# A nanobody against a mycobacterial DUF732 protein, mutation by mutation

The starting design was a nanobody (VHH) modelled against the strands and neighbouring loops of its target, a DUF732 domain-containing protein from Mycobacterium sp. GA-2829. All structures and binding effects here were computed, not measured.

Target sequence: MHALMGGAAQTPPAAPASALCGTVRLPATDAMHPMYVVAGDVGCDEAGSVVNRYLMDPGLERAGNTQAAEFLGWLCVSPTAVSAEVSGYAISCSRDDDEIQVK

Starting nanobody: QVKLQESGGGLVQPGGSLRLSCASSVPVFSILMIGWYRQAPGKQRELVAGILDDGSTKYADSVKGRFTISRDDAKNTVFLQMNSLTTEDTAVYYCNAALFIDGRLTQYWGQGTQVTVSS

The two are predicted to dock like this:
């Protein structure tokens, strides 16, 4: 682990392309999966709320081959099992320039 | 890039009808979900109607029974038939298409078309 150099006015470089926001239990696997913000500025608390609502809200209408659901401007999908193996994620949620993935 | 072009908006009196069209630069059958959102001044954008990749449809509760979404795959066009319009339907209507691009869920938006319901 490298220590940051001390000094006034030093700022860190630009943030990484994606950020880990903890883990989510998926009912289909009964296991914890990492959740990432892969684009945009959505915070981890909001990302968790979005994914949890997609997984747990029985009032959402899920449709299509990917169980697509729309709520509060978010579109969430679960790729088919074959597509998930290729893409490397189990859930994707998109709103404008924001994207959250559960891998 | 996917491009979406709306048309058919305008001014109509309460109780009237309008038909919106959205022409897509890619085949509509290849799109995960395509449809219509609307945004009124001071309100959040909301889904009005959509067609999914398996041909099933979704509607906002506020428009069920009054609006019908349909597609013409030969013309790569989606239509929204809007009947029994009220002033609450006044908004900018946006075509939206969602599809996977390089492993990413990507959404494309049209420029919007104004619908105004006024006596």
């Amino acid at each position: 682990m490298h220590a940051l150099m001390g000094g006034a006015a030093q700022t860190p470089p630009a943030a990484p392309a994606s950020a880990l926001c903890g883990t989510v239990r998926l009912p289909a696997t009964d296991a914890m999966h990492p959740m990432y913000v892969v684009a945009g500025d959505v915070g981890c608390d909001e990302a968790g709320s979005v994914v949890n609502r997609y997984l747990m809200d029985p009032g959402l209408e899920r449709a299509g081959n990917t169980q697509a659901a729309e709520f509060l401007g978010w579109l969430c999908v679960s790729p088919t099992a074959v597509s998930a193996e290729v893409s490397g994620y189990a859930i994707s949620c998109s709103r404008d320039d924001d994207e959250i993935q559960v891998k | 890039q996917v491009k979406l072009q709306e048309s058919g908006g305008g001014l109509v009196q309460p109780g009237g009808s309008l038909r919106l069209s959205c022409a897509s630069s890619v085949p509509v059958f290849s799109i995960l979900m395509i449809g219509w959102y609307r945004q009124a001044p001071g309100k959040q954008r909301e889904l009005v109607a959509g067609i999914l990749d398996d041909g099933s449809t979704k509607y906002a509760d506020s428009v069920k029974g009054r609006f019908t979404i349909s597609r013409d795959d030969a013309k790569n066009t989606v239509f929204l038939q809007m009947n029994s319009l009220t002033t609450e339907d006044t908004a900018v209507y946006y075509c939206n298409a969602a599809l996977f691009i390089d492993g990413r869920l990507t959404q494309y938006w049209g420029q919007g078309t104004q619908v105004t319901v006024s006596s």

Residues are numbered sequentially along each chain, not by an antibody scheme.

In the binder's CDR2, Leu52, Asp53 and Asp54 lay along the target's Ala63–Asn65 loop, while Lys58 paired with target Glu61. Met33 of CDR1 rested on target Leu75. In CDR3, Phe100 met target Val77, Pro79 and Tyr89, Arg104 paired with target Glu99, and Leu105 and Gln107 reached the strand carrying target Ser94. From the framework, Tyr37 and Leu47 touched target Glu70, and Arg45 formed a salt bridge with target Asp96.

## 1. D53Y

D53Y in CDR2 was predicted to diminish binding greatly. Asp53 had lain against target Asn65 and hydrogen-bonded to its backbone. The variant could not be placed reliably on the target, perhaps because an aromatic ring was too bulky beside this loop.

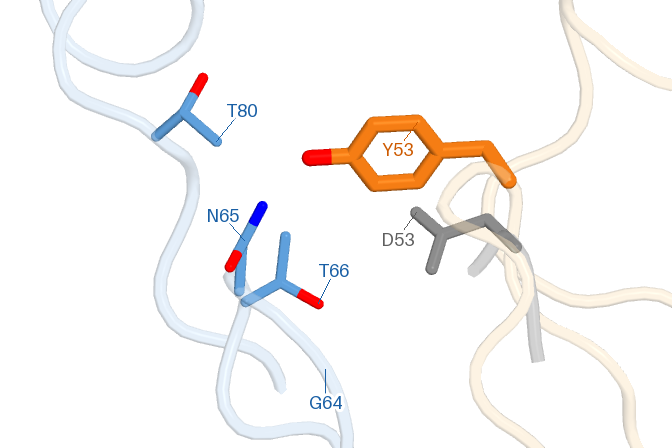
D53Y beside target Gly64, Asn65 and Thr66, with the old side chain gray, the new one orange and target residues blue. These views use one predicted model apiece and draw its polar contacts as dashes; only those that persist from model to model count as bonds in the text.

## 2. L105F

With L105F in CDR3, the variant ranked far lower than the starting design. Leu105 had nestled among target Leu75, Val77, Ser92 and Ser94, its backbone hydrogen-bonded to Glu99. No dependable arrangement emerged with phenylalanine, whose rigid ring may have exceeded the available space.

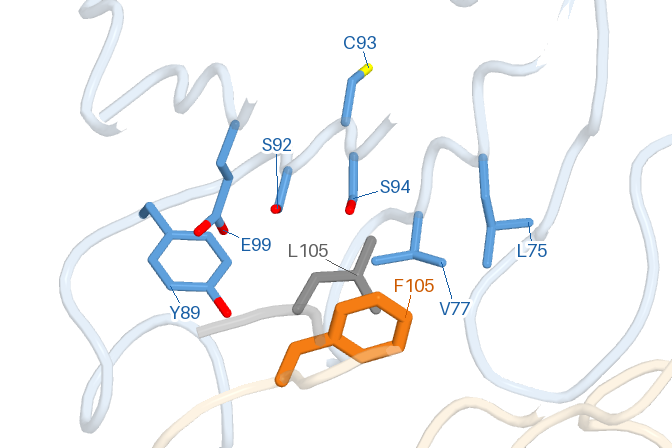
L105F laid onto the earlier design's pose, among target Leu75, Val77, Ser92 and Ser94.

## 3. L105A

Predicted affinity decreased sharply with L105A. Alanine lacks the carbons with which leucine had reached target Leu75 and Val77, and the complex became uncertain. A smaller side chain probably left this partly hydrophobic site underfilled.

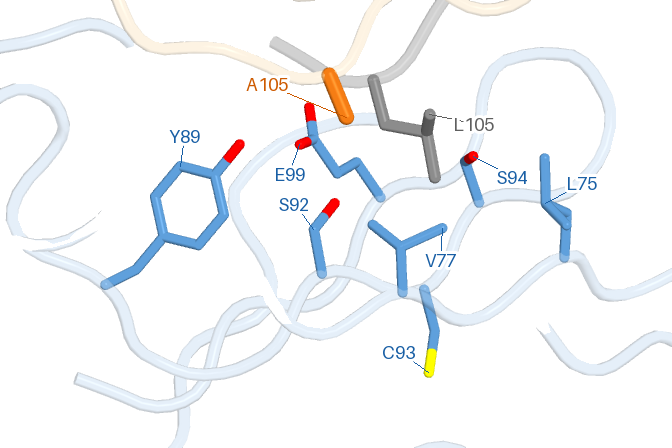
L105A among target Leu75, Val77, Ser92 and Ser94.

## 4. D53T

D53T left predicted affinity about the same and was not kept. Thr53 made no consistent contact, but binder Asp54 took over the hydrogen bond to the backbone of target Asn65. Binder Lys64 replaced Lys58 in pairing with target Glu61, and binder Leu32 met target Val77, while Leu52 and Asp54 lost their packing against target Gly64. These exchanges may have balanced out, suggesting that Asp53's own contacts were dispensable.

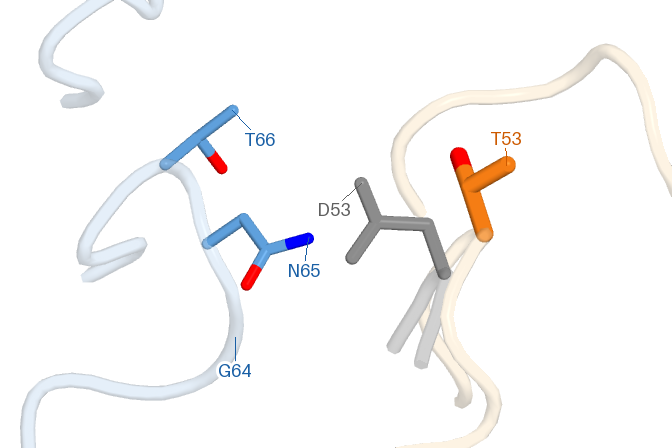
D53T beside target Gly64, Asn65 and Thr66.

## 5. L52T

The CDR2 variant L52T was predicted to bind much worse. Leu52 had covered target Ala63 and Gly64, small residues that allow a nonpolar side chain to approach closely. Shorter, more polar threonine probably covered them poorly, though the variant's placement was too uncertain to tell.

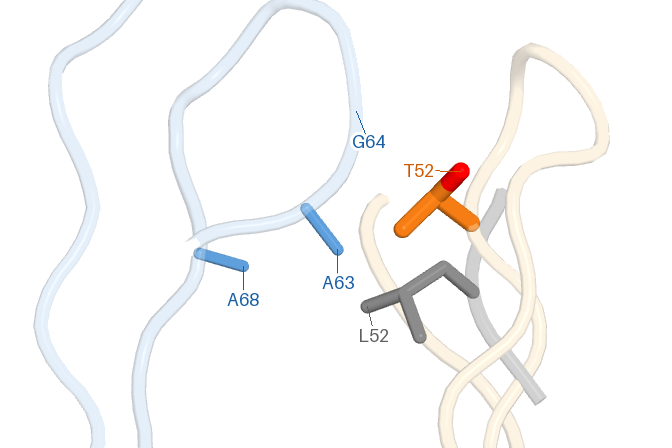
L52T near target Ala63, Gly64 and Ala68.

## 6. L52D

L52D ranked far lower than the starting design. No trustworthy pose replaced the one in which leucine met target Ala63 and Gly64. Burying a carboxylate is costly, and neither residue offered a positive charge in compensation, which may explain the loss.

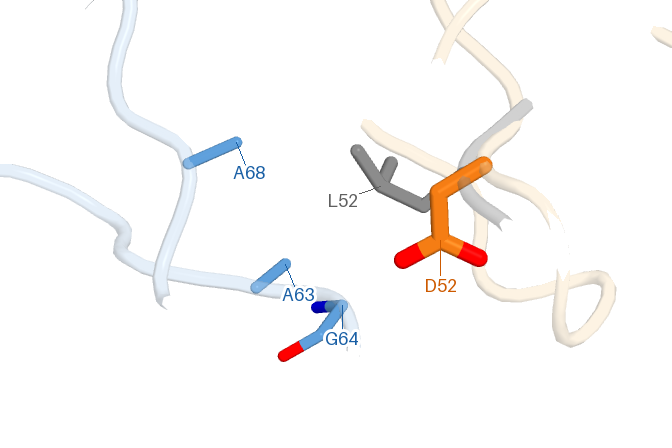
L52D superimposed on the earlier design's pose, near target Ala63, Gly64 and Ala68.

## 7. A98H

A large decrease in predicted affinity followed A98H in CDR3. Ala98 had only grazed target Leu75, yet with histidine the nanobody had no well-defined position. A residue with little contact may still occupy a space too tight for anything larger.

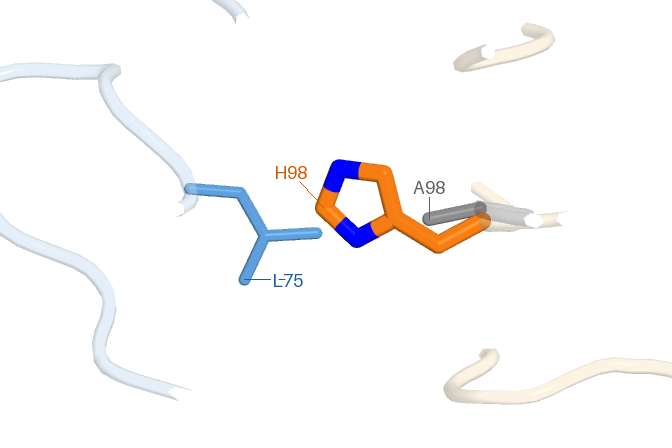
A98H laid onto the earlier design's pose, beside target Leu75.

## 8. D54L

D54L in CDR2 was predicted to diminish binding severely. Asp54 had rested against target Gly64, whereas leucine's contacts could not be established. The two side chains are broadly similar in shape, so the loss of polarity or charge was a plausible cause.

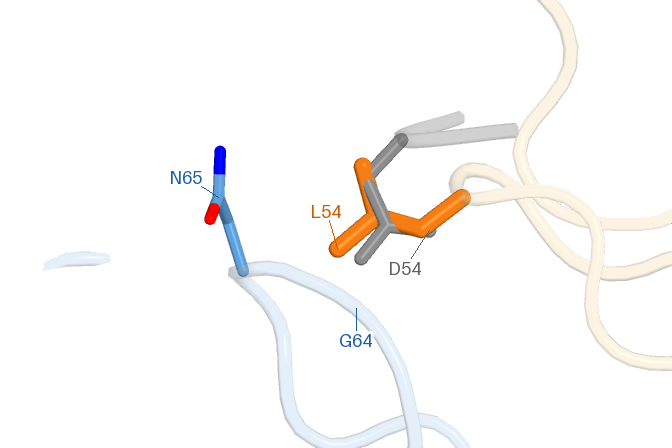
D54L beside target Gly64 and Asn65.

## 9. L105I

The nanobody carrying L105I was predicted to bind far worse, and its pose was unresolved. Isoleucine matches leucine in size but branches closer to the backbone. The site between target Leu75, Val77, Ser92 and Ser94 therefore seemed sensitive to shape as well as volume.

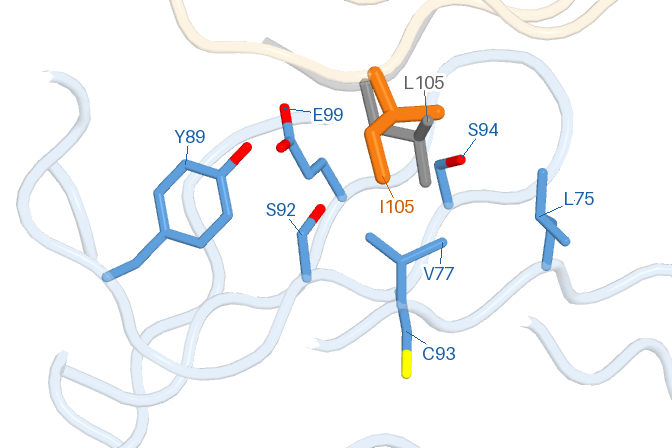
L105I among target Leu75, Val77, Ser92 and Ser94.

## 10. L52G

Predicted affinity decreased steeply with L52G. Glycine removed the side chain that had covered target Ala63 and Gly64, and no convincing complex emerged. Together with threonine and aspartate, it pointed to a need for nonpolar bulk here, although added loop flexibility may also have mattered.

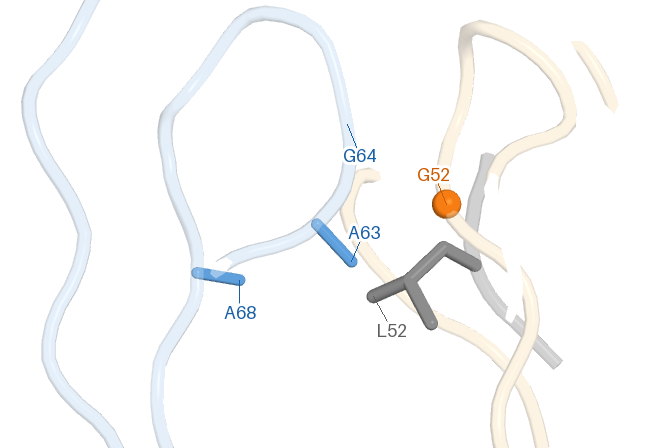
L52G near target Ala63, Gly64 and Ala68.

## 11. K58L

K58L in CDR2 was predicted to boost binding, and this variant became the best design so far. Lys58 had formed a salt bridge with target Glu61 and a hydrogen bond to its backbone; leucine instead lay against Glu61 and Ala63. Exposed salt bridges compete with water, so nonpolar contact may have been worth more.

Other binder residues adjusted too. Leu32 met target Val77, Leu52 exchanged target Gly64 for Ala68, and Asp54 took up the hydrogen bond to target Asn65's backbone as Asp53 lost contact with that residue.

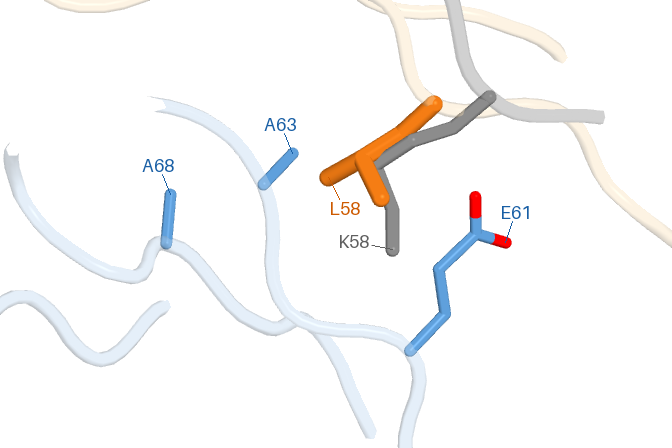
K58L near target Glu61, Ala63 and Ala68.

## 12. L105Y

Added to the K58L design, L105Y ranked far lower. In that design Leu105 had sat against target Ser92 and Ser94, with backbone hydrogen bonds to Ser94 and Glu99. Tyrosine left the pose in doubt, possibly because its ring kept the binder's backbone from approaching those strands.

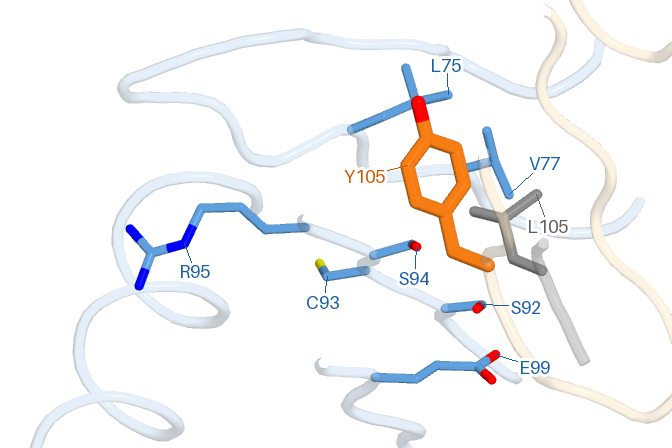
L105Y overlaid on the earlier design's pose, near target Ser92, Ser94 and Glu99.

## 13. D54Y

The D54Y variant was predicted to bind much worse than the best design so far. Asp54 had been hydrogen-bonded to the backbone of target Asn65. Tyrosine gave no reliable model of the interface; its hydroxyl probably lay too far out to replace the short carboxylate.

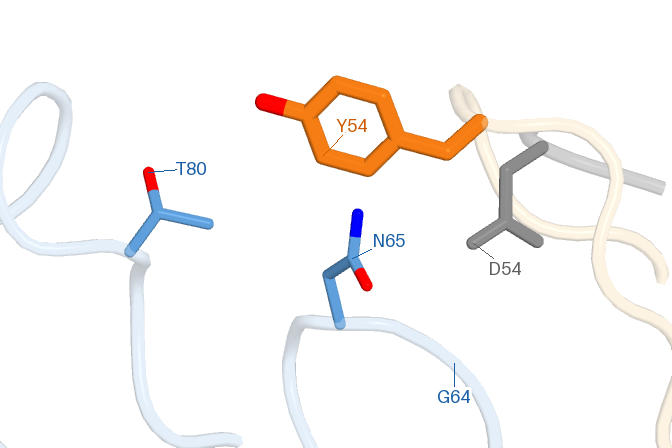
D54Y near target Gly64, Asn65 and Thr80.

## 14. M33W

Predicted affinity increased with M33W in CDR1, which was carried forward alongside K58L. Both methionine and tryptophan leaned on target Leu75, so the contact partners alone did not explain the gain. The broad indole ring may have covered that hydrophobic side chain more fully.

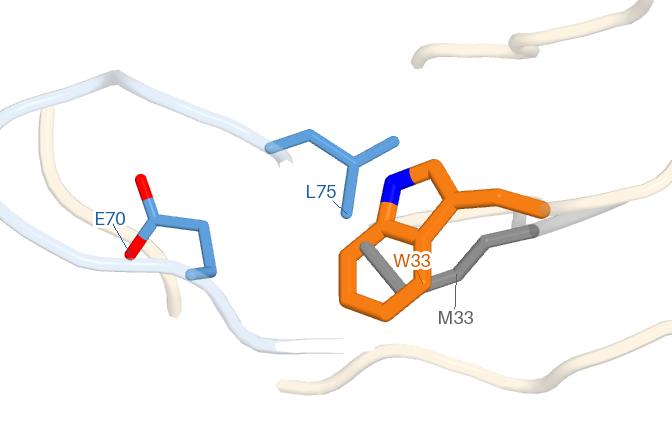
M33W beside target Glu70 and Leu75.

## 15. D54R

D54R ranked far lower than the design carrying K58L and M33W. There, Asp54 had hydrogen-bonded to both the backbone and the side chain of target Asn65. Arginine is long, positive and a hydrogen-bond donor, so it presumably could not fill aspartate's role as an acceptor. Where the variant sat was unclear.

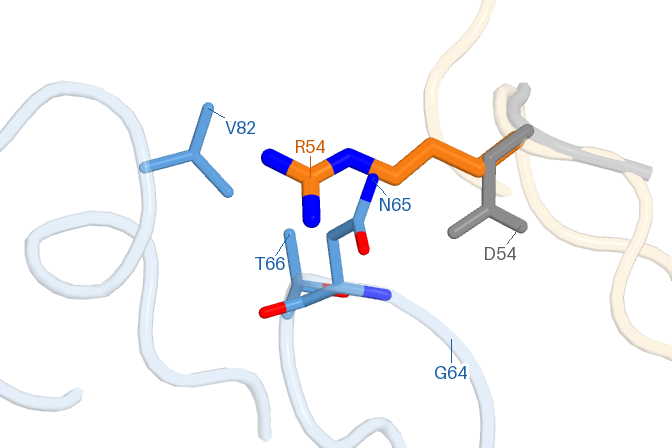
D54R laid onto the earlier design's pose, near target Gly64, Asn65 and Thr66.

## 16. S56A

S56A in CDR2 ranked about level with the best design so far and was not adopted. Alanine preserved serine's contact with target Ala63 but lost the hydrogen bond to the backbone of Gly64. That bond apparently added little, perhaps because water could substitute for it.

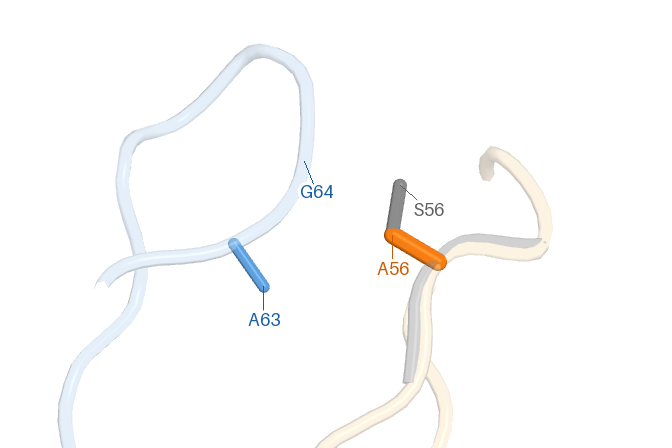
S56A beside target Ala63 and Gly64.

## 17. L105Y

Tried with both K58L and M33W present, L105Y was again predicted to diminish binding greatly. Leucine's fit against target Ser92 and Ser94, and its backbone bonds to Ser94 and Glu99, gave way to an uncertain pose. Tryptophan in CDR1 did not appear to make this CDR3 site more forgiving.

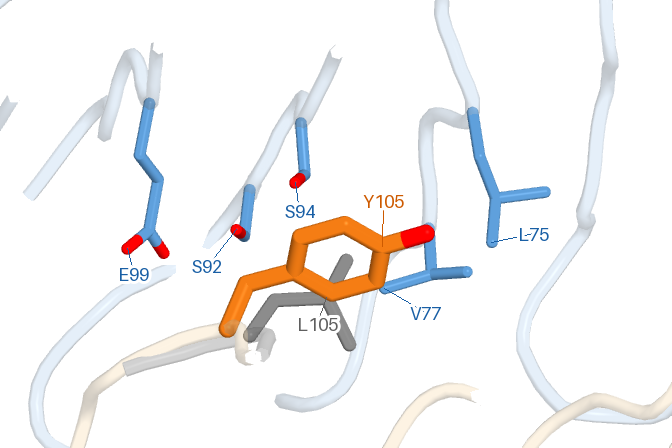
L105Y superimposed on the earlier design's pose, among target Leu75, Val77, Ser92, Ser94 and Glu99.

## 18. R104G

With R104G in CDR3, the nanobody was predicted to bind worse. Arg104 had stretched along target Val38 and Glu99 and hydrogen-bonded to the backbone of Val38. Glycine only brushed target Tyr89, Glu99 and Gln101, and binder Leu105 lost its contact with target Ser92. Arginine may thus have both gripped the target and steadied its neighbour.

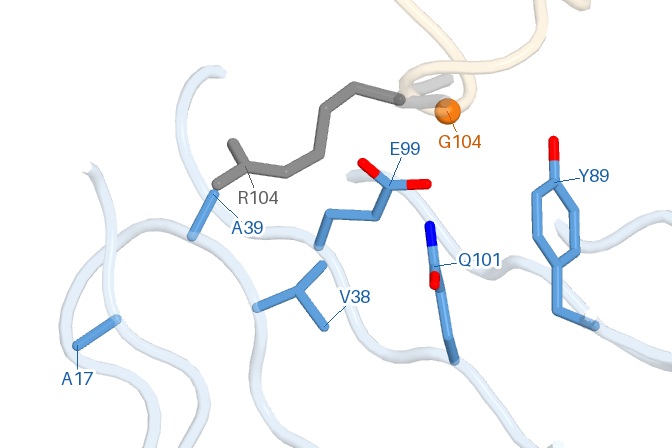
R104G near target Val38, Tyr89, Glu99 and Gln101.

## 19. A98K

A98K ranked far lower than the best design so far. Lysine made fuller contact with target Leu75 than alanine had, and binder Gln107 gained a hydrogen bond to the backbone of target Asp96. However, binder Tyr37 and Arg104 lost their packing against target Glu70 and Glu99 respectively, and Leu105 lost its backbone bond to target Ser94. As with histidine, extra bulk seemed to disturb the wider interface.

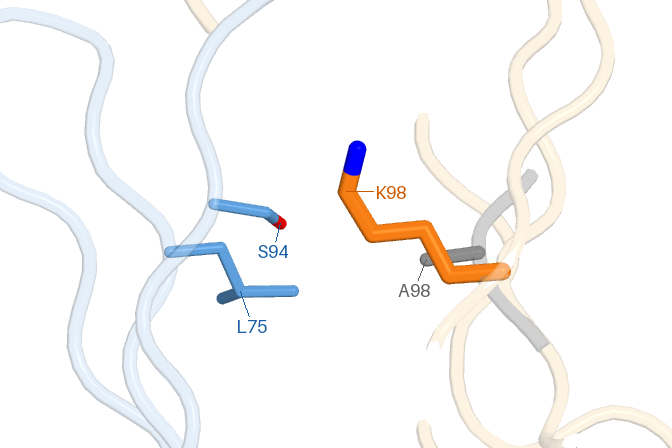
A98K near target Leu75 and Ser94.

## The resulting design

The best design overall carried K58L and M33W. It ranked far higher than the starting design, and its interface was predicted with confidence.

Final nanobody: QVKLQESGGGLVQPGGSLRLSCASSVPVFSILWIGWYRQAPGKQRELVAGILDDGSTLYADSVKGRFTISRDDAKNTVFLQMNSLTTEDTAVYYCNAALFIDGRLTQYWGQGTQVTVSS

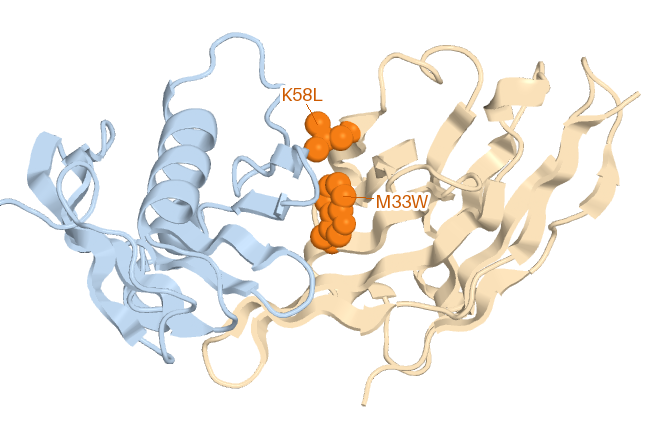
The whole final complex, with the target pale blue, the binder pale orange and the side chains changed by M33W and K58L as orange spheres.

## What this target wants from a binder

The predictions favored well-fitted hydrophobic side chains: binder Trp33 on target Leu75, Leu52 on target Ala63 and Ala68, and Leu58 on target Glu61 and Ala63. At binder position 105, beside target Ser92 and Ser94, they preferred leucine to every smaller, aromatic or differently branched replacement tried. Binder Leu32, Tyr37, Leu47 and Phe100 also lined the interface but were never varied.

Among polar contacts, they favored a short hydrogen-bond acceptor, binder Asp54, facing target Asn65, and the long side chain of binder Arg104 reaching target Val38 and Glu99. Binder positions 53 and 56 tolerated threonine and alanine respectively, without gain.

In the binder, the predictions argued against enlarging Ala98, shrinking Leu52 or making it polar, placing tyrosine at 53, putting hydrophobic, aromatic or positive residues at 54, removing the side chain of Arg104, and reshaping Leu105.